# Fitting a helical minibinder to a DUF3850 domain

This site poses a problem of mixed chemistry. The target, a DUF3850 domain-containing protein from an unclassified Clostridium, presents aromatic and charged side chains close together on strands and loops. A binder has to cover the oily surfaces without stripping water from polar groups that then have no partner.

Target sequence: MKCTDKEWDTCQVEKMGCPGCYYDKIEIDEYIRNKAGYIGKVKKIIEPDEYMNEKYYCCETTMASEYRSQIVEHSKSKVDLIKEGDYVNGHLIVKIRIDPFTKKKQLFTEHWEYNWQGDGTLVVFYDEDIKTVLTQEIFTENSIEVGE

Starting binder, a 73-residue minibinder: NPPKSIDEQDKELKEILKKANPDDPESLDKALEEIKNSGNKFLLNATMKGLGIEEKDTDDAKAVLKELVKYVQ

Here is the predicted structure of the unmutated complex.
């Protein structure tokens, strides 16, 4: 990837066609998920130069800071970056759906909570409920093999 | 009996809601009982949470159900 926003605009106006301009735009204050599974909120964008041939996205979470080609997902909402197999607030996410009534994305666990009468309900998270995320990539990378 | 998928439960919930009459309290009582008996209450609870309504007694569940029936129809 070598196109800046200015180079992209130039390519479109002059009909030059730039294959490296396939990436959609990421804004300040969006959340990104990189290939390593780190999630962070973008606070600064560094334009390409002689030594860095693509935009670099600086996040509040330093480990999530990344070059554009290594960013897998981005969204204004954290919930859009979660995948089945991630842990949210310490719970495994097994199903992701959009509630047909509220149109809000739901993160379903297999964890049941019971009231004092024994009635159970399934724990579900919305975007505003997300406090911690452990992505499958990070979980796998930090797992210790225990035996052969 | 294998557990129903969340997608299957969502479809069943919608069918129950389409049959209900939001202006008839007895129809809403029946719909709530059908939801309970079909194991679809956890989806209703998830929707109530998304609306900022705490999981509570039957009166609040019926109020949410009334609005959902109007929305679906």
């Amino acid at each position: 990837m070598k196109c800046t926003d200015k180079e992209w605009d130039t390519c479109q106006v002059e009909k030059m066609g730039c294959p490296g301009c396939y990436y959609d735009k990421i804004e300040i204050d969006e959340y990104i998920r990189n290939k390593a599974g780190y999630i962070g909120k973008v606070k600064k964008i560094i334009e390409p130069d002689e030594y860095m041939n693509e935009k670099y996205y600086c996040c509040e979470t330093t480990m999530a800071s990344e070059y554009r080609s290594q960013i897998v997902e981005h969204s204004k909402s954290k919930v859009d970056l979660i995948k089945e197999g991630d842990y949210v607030n310490g719970h495994l996410i097994v199903k992701i759906r959009i509630d047909p009534f509220t149109k809000k994305k739901q993160l379903f666990t297999e964890h049941w909570e019971y009231n004092w009468q024994g009635d159970g309900t399934l724990v579900v998270f919305y975007d505003e409920d997300i406090k911690t995320v452990l992505t499958q990539e990070i979980f796998t990378e930090n797992s210790i093999e225990v035996g052969e | 009996n294998p557990p129903k998928s969340i997608d299957e439960q969502d479809k069943e919930l919608k069918e129950i809601l389409k049959k209900a009459n939001p202006d008839d309290p007895e129809s809403l009582d029946k719909a709530l009982e059908e939801i309970k008996n079909s194991g679809n209450k956890f989806l209703l609870n998830a929707t109530m949470k998304g609306l900022g309504i705490e999981e509570k007694d039957t009166d609040d569940a019926k109020a949410v159900l009334k609005e959902l029936v109007k929305y679906v129809q």

All structures and effects on binding here come from prediction, not laboratory measurement. Each trial edits the baseline, meaning the best binder so far, and is compared with it.

At the start, binder helix 3 lies along the target from F108 to Y126. Helix 1 reaches target K95, R97, F108 and F101, and helix 4 also meets F101.

## Trial 1: T47W and L68A

With T47W and L68A, the baseline is predicted to remain the better binder. Binder T47, in helix 3, hydrogen-bonds to target D99, while L68, in helix 4, rests against target F101. The variant has no reliable placement on the target. Tryptophan may crowd a site suited to a small hydroxyl, and alanine offers less nonpolar surface, but the two effects cannot be separated.

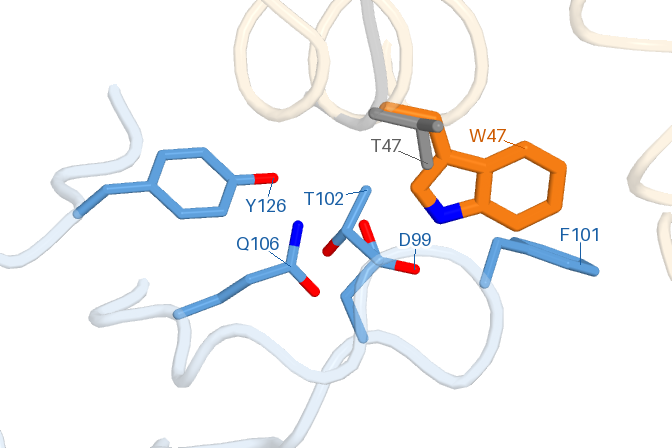
T47W beside target D99, F101 and Y126, with the old side chain gray, the new one orange and target residues blue. Each close-up shows one of several predicted models, with close polar atoms joined by dashes; the discussion ignores those that don't recur across predictions.

## Trial 2: L68N

On this prediction, L68N weakens binding. Leucine's contact with target F101 gives way to an uncertain binding arrangement. Asparagine is similar in size but polar, which suggests that this position needs nonpolar character, whether to cover the ring or to support the binder's fold.

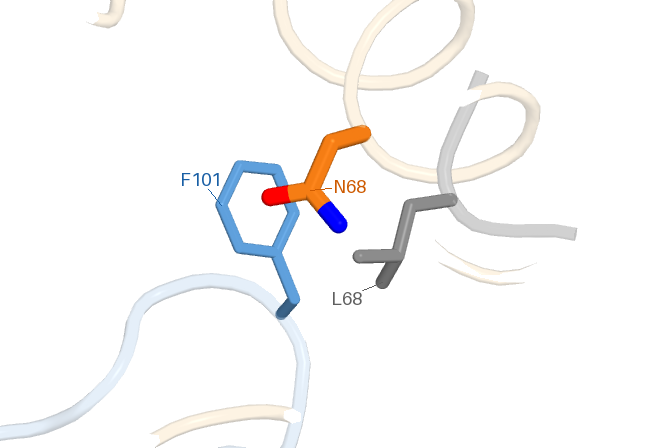
L68N beside target F101.

## Trial 3: D57N and T58E

The predicted affinity with D57N and T58E improves on the baseline. Neither binder residue, at the junction of a loop and helix 4, had a persistent target contact. Now N57 grazes target W116, and E58 grazes W116 and Q117. Moving the negative charge along by one residue may suit this edge, though such light contacts are a thin explanation. Both edits carry forward.

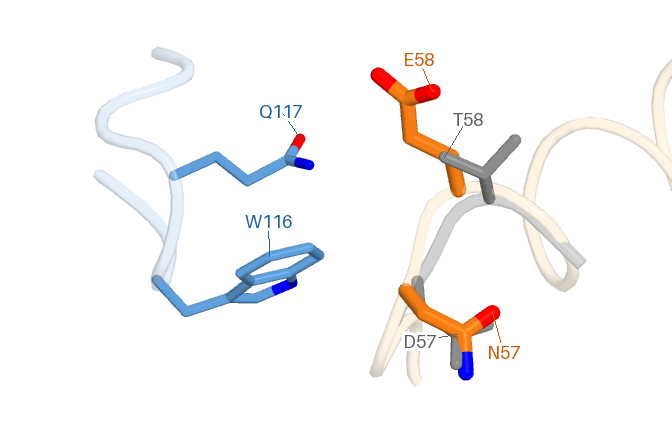
D57N and T58E near target W116 and Q117.

## Trial 4: D7Y, L17W, E58S and Y71I

With D7Y, L17W, E58S and Y71I, the modelled complex forms far less readily. In the baseline, binder D7 in helix 1 forms a salt bridge with target K95, and Y71 in helix 4 lies against target F101 and hydrogen-bonds to the backbone of P100. E58 only skims the target, and L17 has no lasting contact. Tyrosine lacks the charge for that bridge and isoleucine the hydroxyl for that bond. The variant cannot be placed confidently, and any of the edits may contribute.

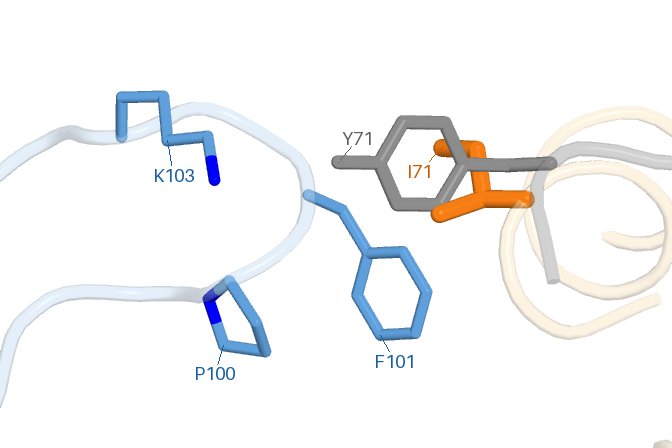
Y71I near target P100, F101 and K103, with the variant laid onto the baseline's pose.

## Trial 5: F42L

If F42L is made, the baseline is expected to be much the better binder. Binder F42, in helix 3, nestles against target F108, W112, T121 and L122. With leucine, no dependable pose emerges. Since this edit stands alone and keeps the position hydrophobic, the patch probably needs the size or flat shape of the ring.

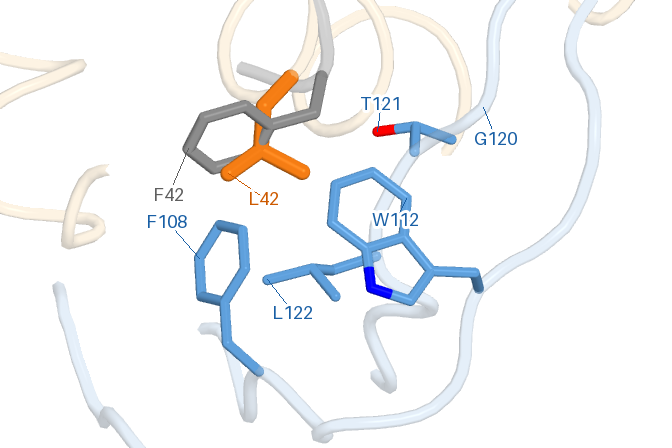
F42L among target F108, W112, T121 and L122.

## Trial 6: P3N

P3N is predicted to strengthen binding. Neither proline nor asparagine makes a steady target contact from this loop near the binder's N-terminus, so contacts do not explain the gain. An effect on how helix 1 begins is conceivable. N3 joins the baseline.

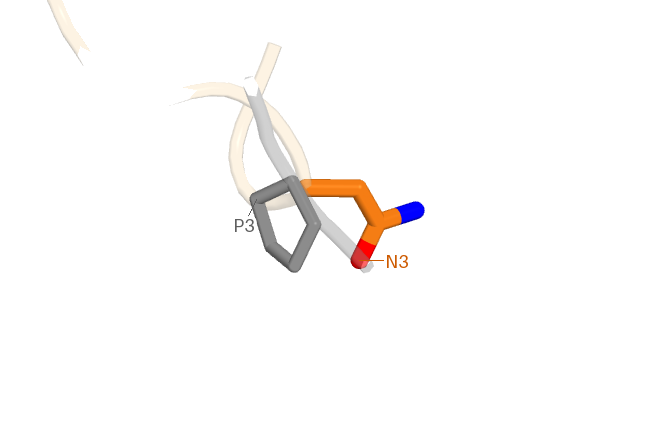
P3N, with no target residue close enough to be drawn.

## Trial 7: K14Q, K49S, E55D and L68T

For K14Q, K49S, E55D and L68T, computed affinity falls far below the baseline. Binder K49, in helix 3, hydrogen-bonds to the backbone of target V124, lies along Y126 and pairs with D129. Serine has neither the reach nor the charge to do all this. The other edits alter the binder's contacts from K14 to target P100, from L68 to F101 and, faintly, from E55 to W116. The resulting pose is unreliable, so K49S is only one suspect.

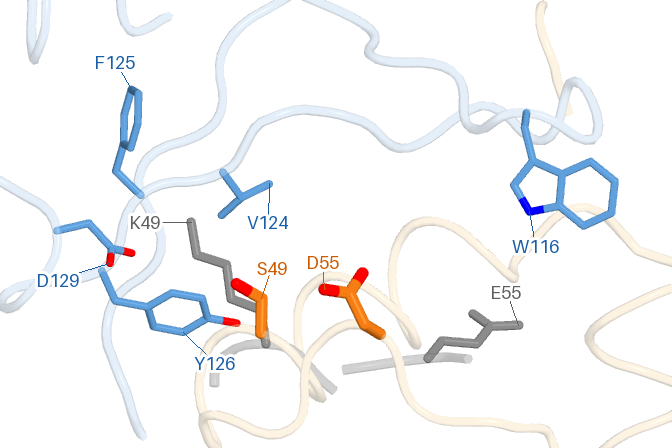
K49S and E55D near target W116, V124, Y126 and D129.

## Trial 8: Q9L, D10G, L13M and K14M

Upon Q9L, D10G, L13M and K14M, all in helix 1, the complex is predicted to form more readily. Binder M14 covers target P100 and F101, where lysine met only P100. M13 newly brushes F101, and position 9 still has no steady contact. Elsewhere, binder L43 gains packing against target F108, and T47 against F101.

Glycine gives up the salt bridge from binder D10 to target R97, so that pair is dispensable in this combination. Flexible, nonpolar methionines plausibly suit the proline and phenylalanine rings, but no edit is tested alone. All four carry forward.

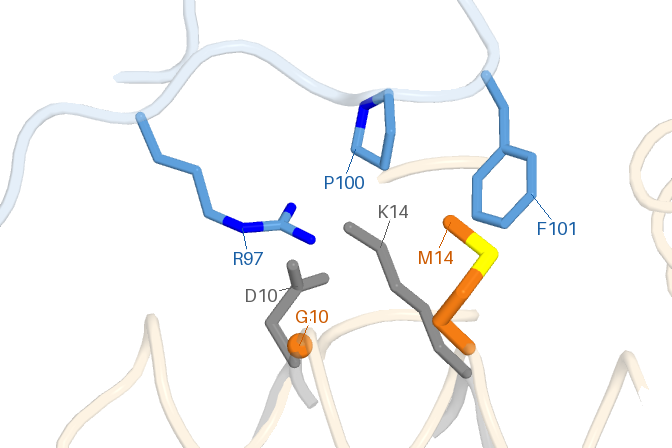
K14M and D10G near target R97, P100 and F101.

## Trial 9: I6P, D7E, N45K and N57D

Given I6P, D7E, N45K and N57D, the baseline remains the far stronger predicted binder. Binder I6 packs against target K95 and F108, D7 pairs with K95, N45 hydrogen-bonds to T121, and N57 skims W116. The variant finds no convincing placement. Proline could disturb helix 1, while the longer glutamate and lysine could misalign polar contacts; the cause is unresolved.

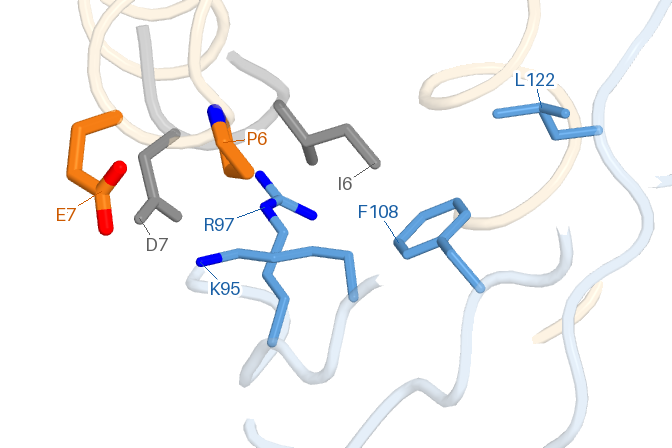
I6P and D7E near target K95, R97 and F108, with the variant laid onto the baseline's pose.

## Trial 10: I6V, D7N, L68I and Y71E

On this prediction, I6V, D7N, L68I and Y71E make binding much weaker. The shorter V6 keeps target K95 but loses F108, and neutral N7 loses the salt bridge to K95. Binder I68 still packs against target F101, whereas E71 scarcely reaches the ring that tyrosine covered. New packing between binder T47 and target D99 does not compensate. Losses on both helices 1 and 4 probably add up.

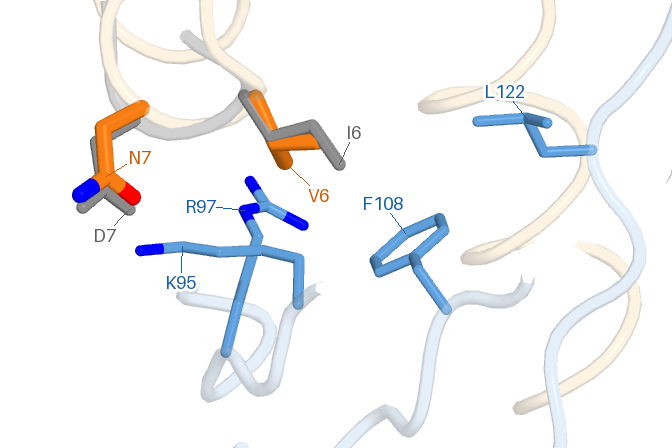
I6V and D7N near target K95, R97 and F108.

## Trial 11: T47W and K56N

Predicted affinity with T47W and K56N declines steeply. Binder T47 hydrogen-bonds to target D99 and now also lies against F101, while loop residue K56 only grazes W116. As in trial 1, the W47 variant has no trustworthy pose. Crowding by tryptophan fits both results, although each includes a second edit.

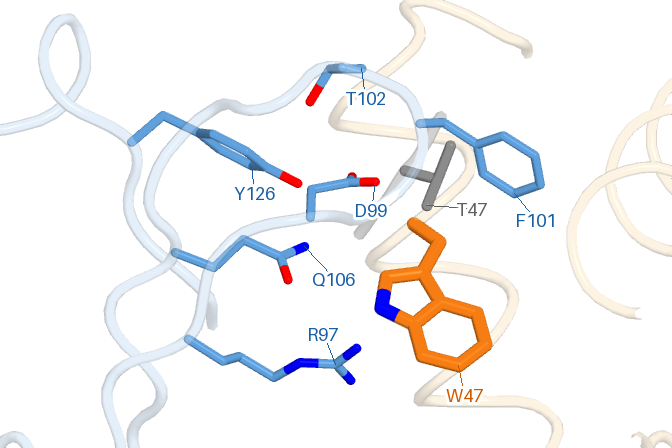
T47W near target D99, F101, T102 and Y126.

## Trial 12: D7Y, L17M, K56G and L68T

With D7Y, L17M, K56G and L68T, the complex is expected to form far less readily. The edits remove the charge that pairs binder D7 with target K95, change L17 and L68 where both meet target F101, and delete the K56 side chain near W116. Placement becomes uncertain. Losing the salt bridge and shrinking L68 are plausible causes, neither isolated here.

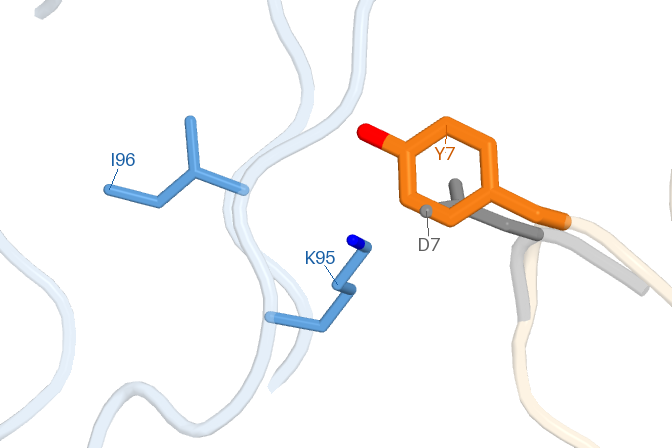
D7Y near target K95 and I96, with the variant laid onto the baseline's pose.

## Trial 13: K41F and K49R

If K41F and K49R go in, the baseline is still the better predicted binder. In helix 3, F41 gains packing against target D119 and T121, where lysine only brushed N115. Binder R49 keeps the hydrogen bond to the backbone of target V124 but loses both Y126 and the D129 salt bridge. Lysine's geometry may therefore matter as well as its charge, though F41 could also be unfavorable beside an acid.

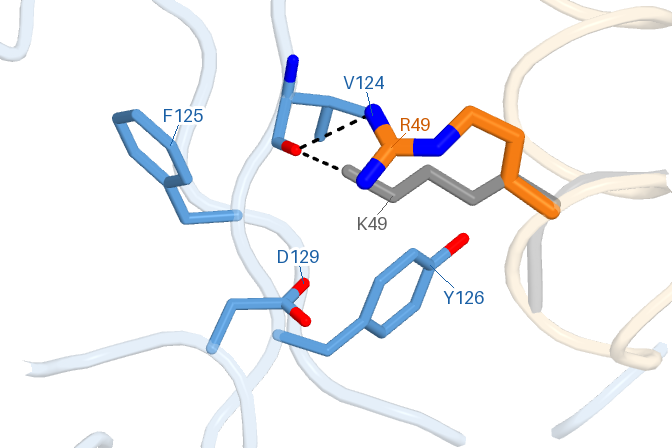
K49R near target V124, F125, Y126 and D129.

## Trial 14: N21D

N21D makes essentially no difference to predicted binding. This binder loop position has no regular target contact before or after, consistent with the added charge being tolerated. The baseline keeps N21.

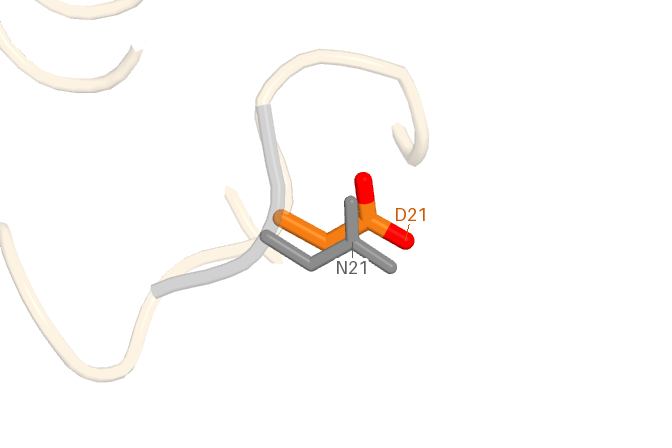
N21D, with no target residue within drawing range.

## Trial 15: F42K, L43H, A46L and K56R

For F42K, L43H, A46L and K56R, modelled affinity drops sharply. Binder F42, L43 and A46 all meet target F108. A46 also fits against V124, and its backbone hydrogen-bonds to Y126; K56 merely skims W116. No credible pose remains. Lysine and histidine bring polarity to an oily patch, and leucine may be too large for alanine's space, but their shares are unknown.

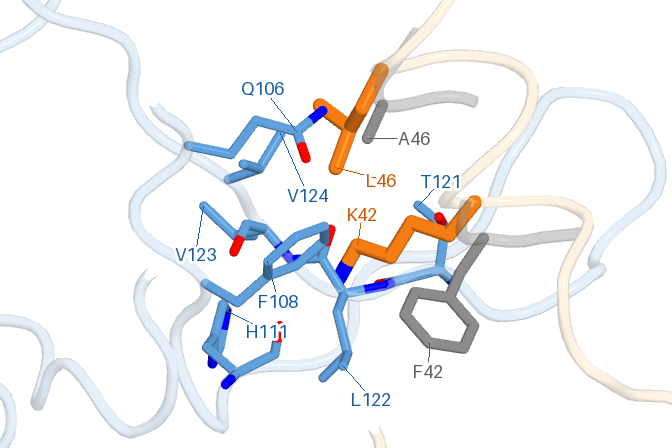
A46L and F42K near target F108, L122 and V124, with the variant laid onto the baseline's pose.

## Trial 16: F42Q and L43W

Upon F42Q and L43W, the predicted complex forms much less readily. Both original binder residues pack against target F108, with F42 extending to T121 and L122. The variant's position is again uncertain. An aromatic next door does not rescue the design, consistent with the need for a ring at position 42, although W43 may be disruptive itself.

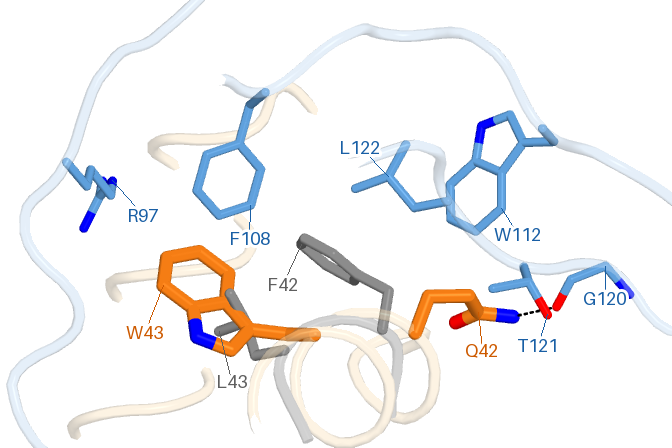
F42Q and L43W near target F108, W112, T121 and L122.

## Trial 17: N45L and V72L

With N45L and V72L, the baseline is roughly matched in predicted binding. Binder L45 loses the hydrogen bond to target T121 and only brushes it and N115, while L72 meets F101 as valine did. Binder K41 gains a salt bridge to target D119, and T47 gains packing against D99. These changes may offset one another. Neither edit is kept.

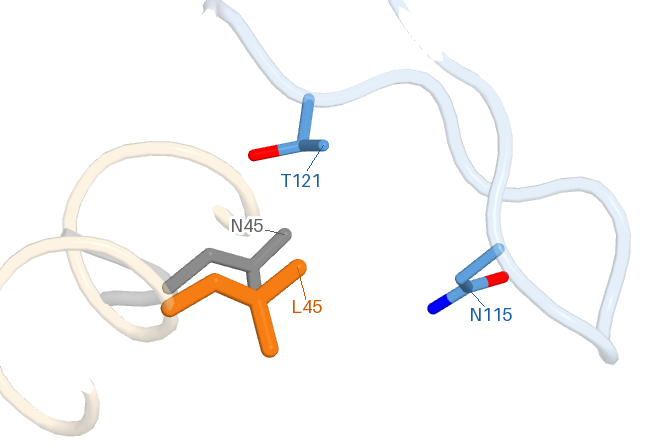
N45L near target N115 and T121.

## The best design

The design from trial 8 is the best overall and is predicted to bind far better than the start, with a confidently modelled interface. It carries P3N, Q9L, D10G, L13M, K14M, D57N and T58E.

Final binder sequence: NPNKSIDELGKEMMEILKKANPDDPESLDKALEEIKNSGNKFLLNATMKGLGIEEKNEDDAKAVLKELVKYVQ

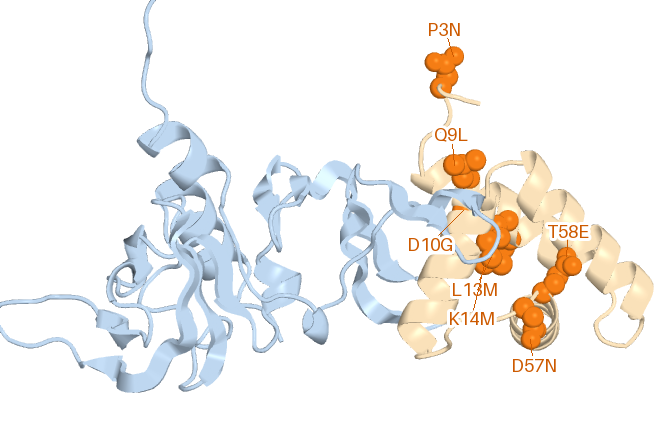
The final complex, with the target pale blue, the binder pale orange and side chains that differ from the start as orange spheres.

## What this target wants

The predictions favor nonpolar cover for two target phenylalanines. Around F108, they favor phenylalanine at binder position 42, supported by I6, L43 and a small A46. Around F101, they favor M14, L17, L68, Y71 and an aliphatic residue at 72. Only positions 42 and 68 are tested singly among these, so their evidence is firmest.

Around those patches, the favored binder keeps well-placed polar partners: D7 for target K95, a compact T47 for D99, and K49 for the V124 backbone, Y126 and D129. Its loop around E55 meets target W116. The binder's D10 salt bridge and N45 hydrogen bond appear negotiable when other contacts change with them.

The predictions argue against replacing the ring at binder position 42, putting polar residues at 68 and, less certainly, adding bulk at 46 or 47 or changing the residues at 7 and 49. Even swaps that look conservative, such as leucine for phenylalanine, can be costly in these models.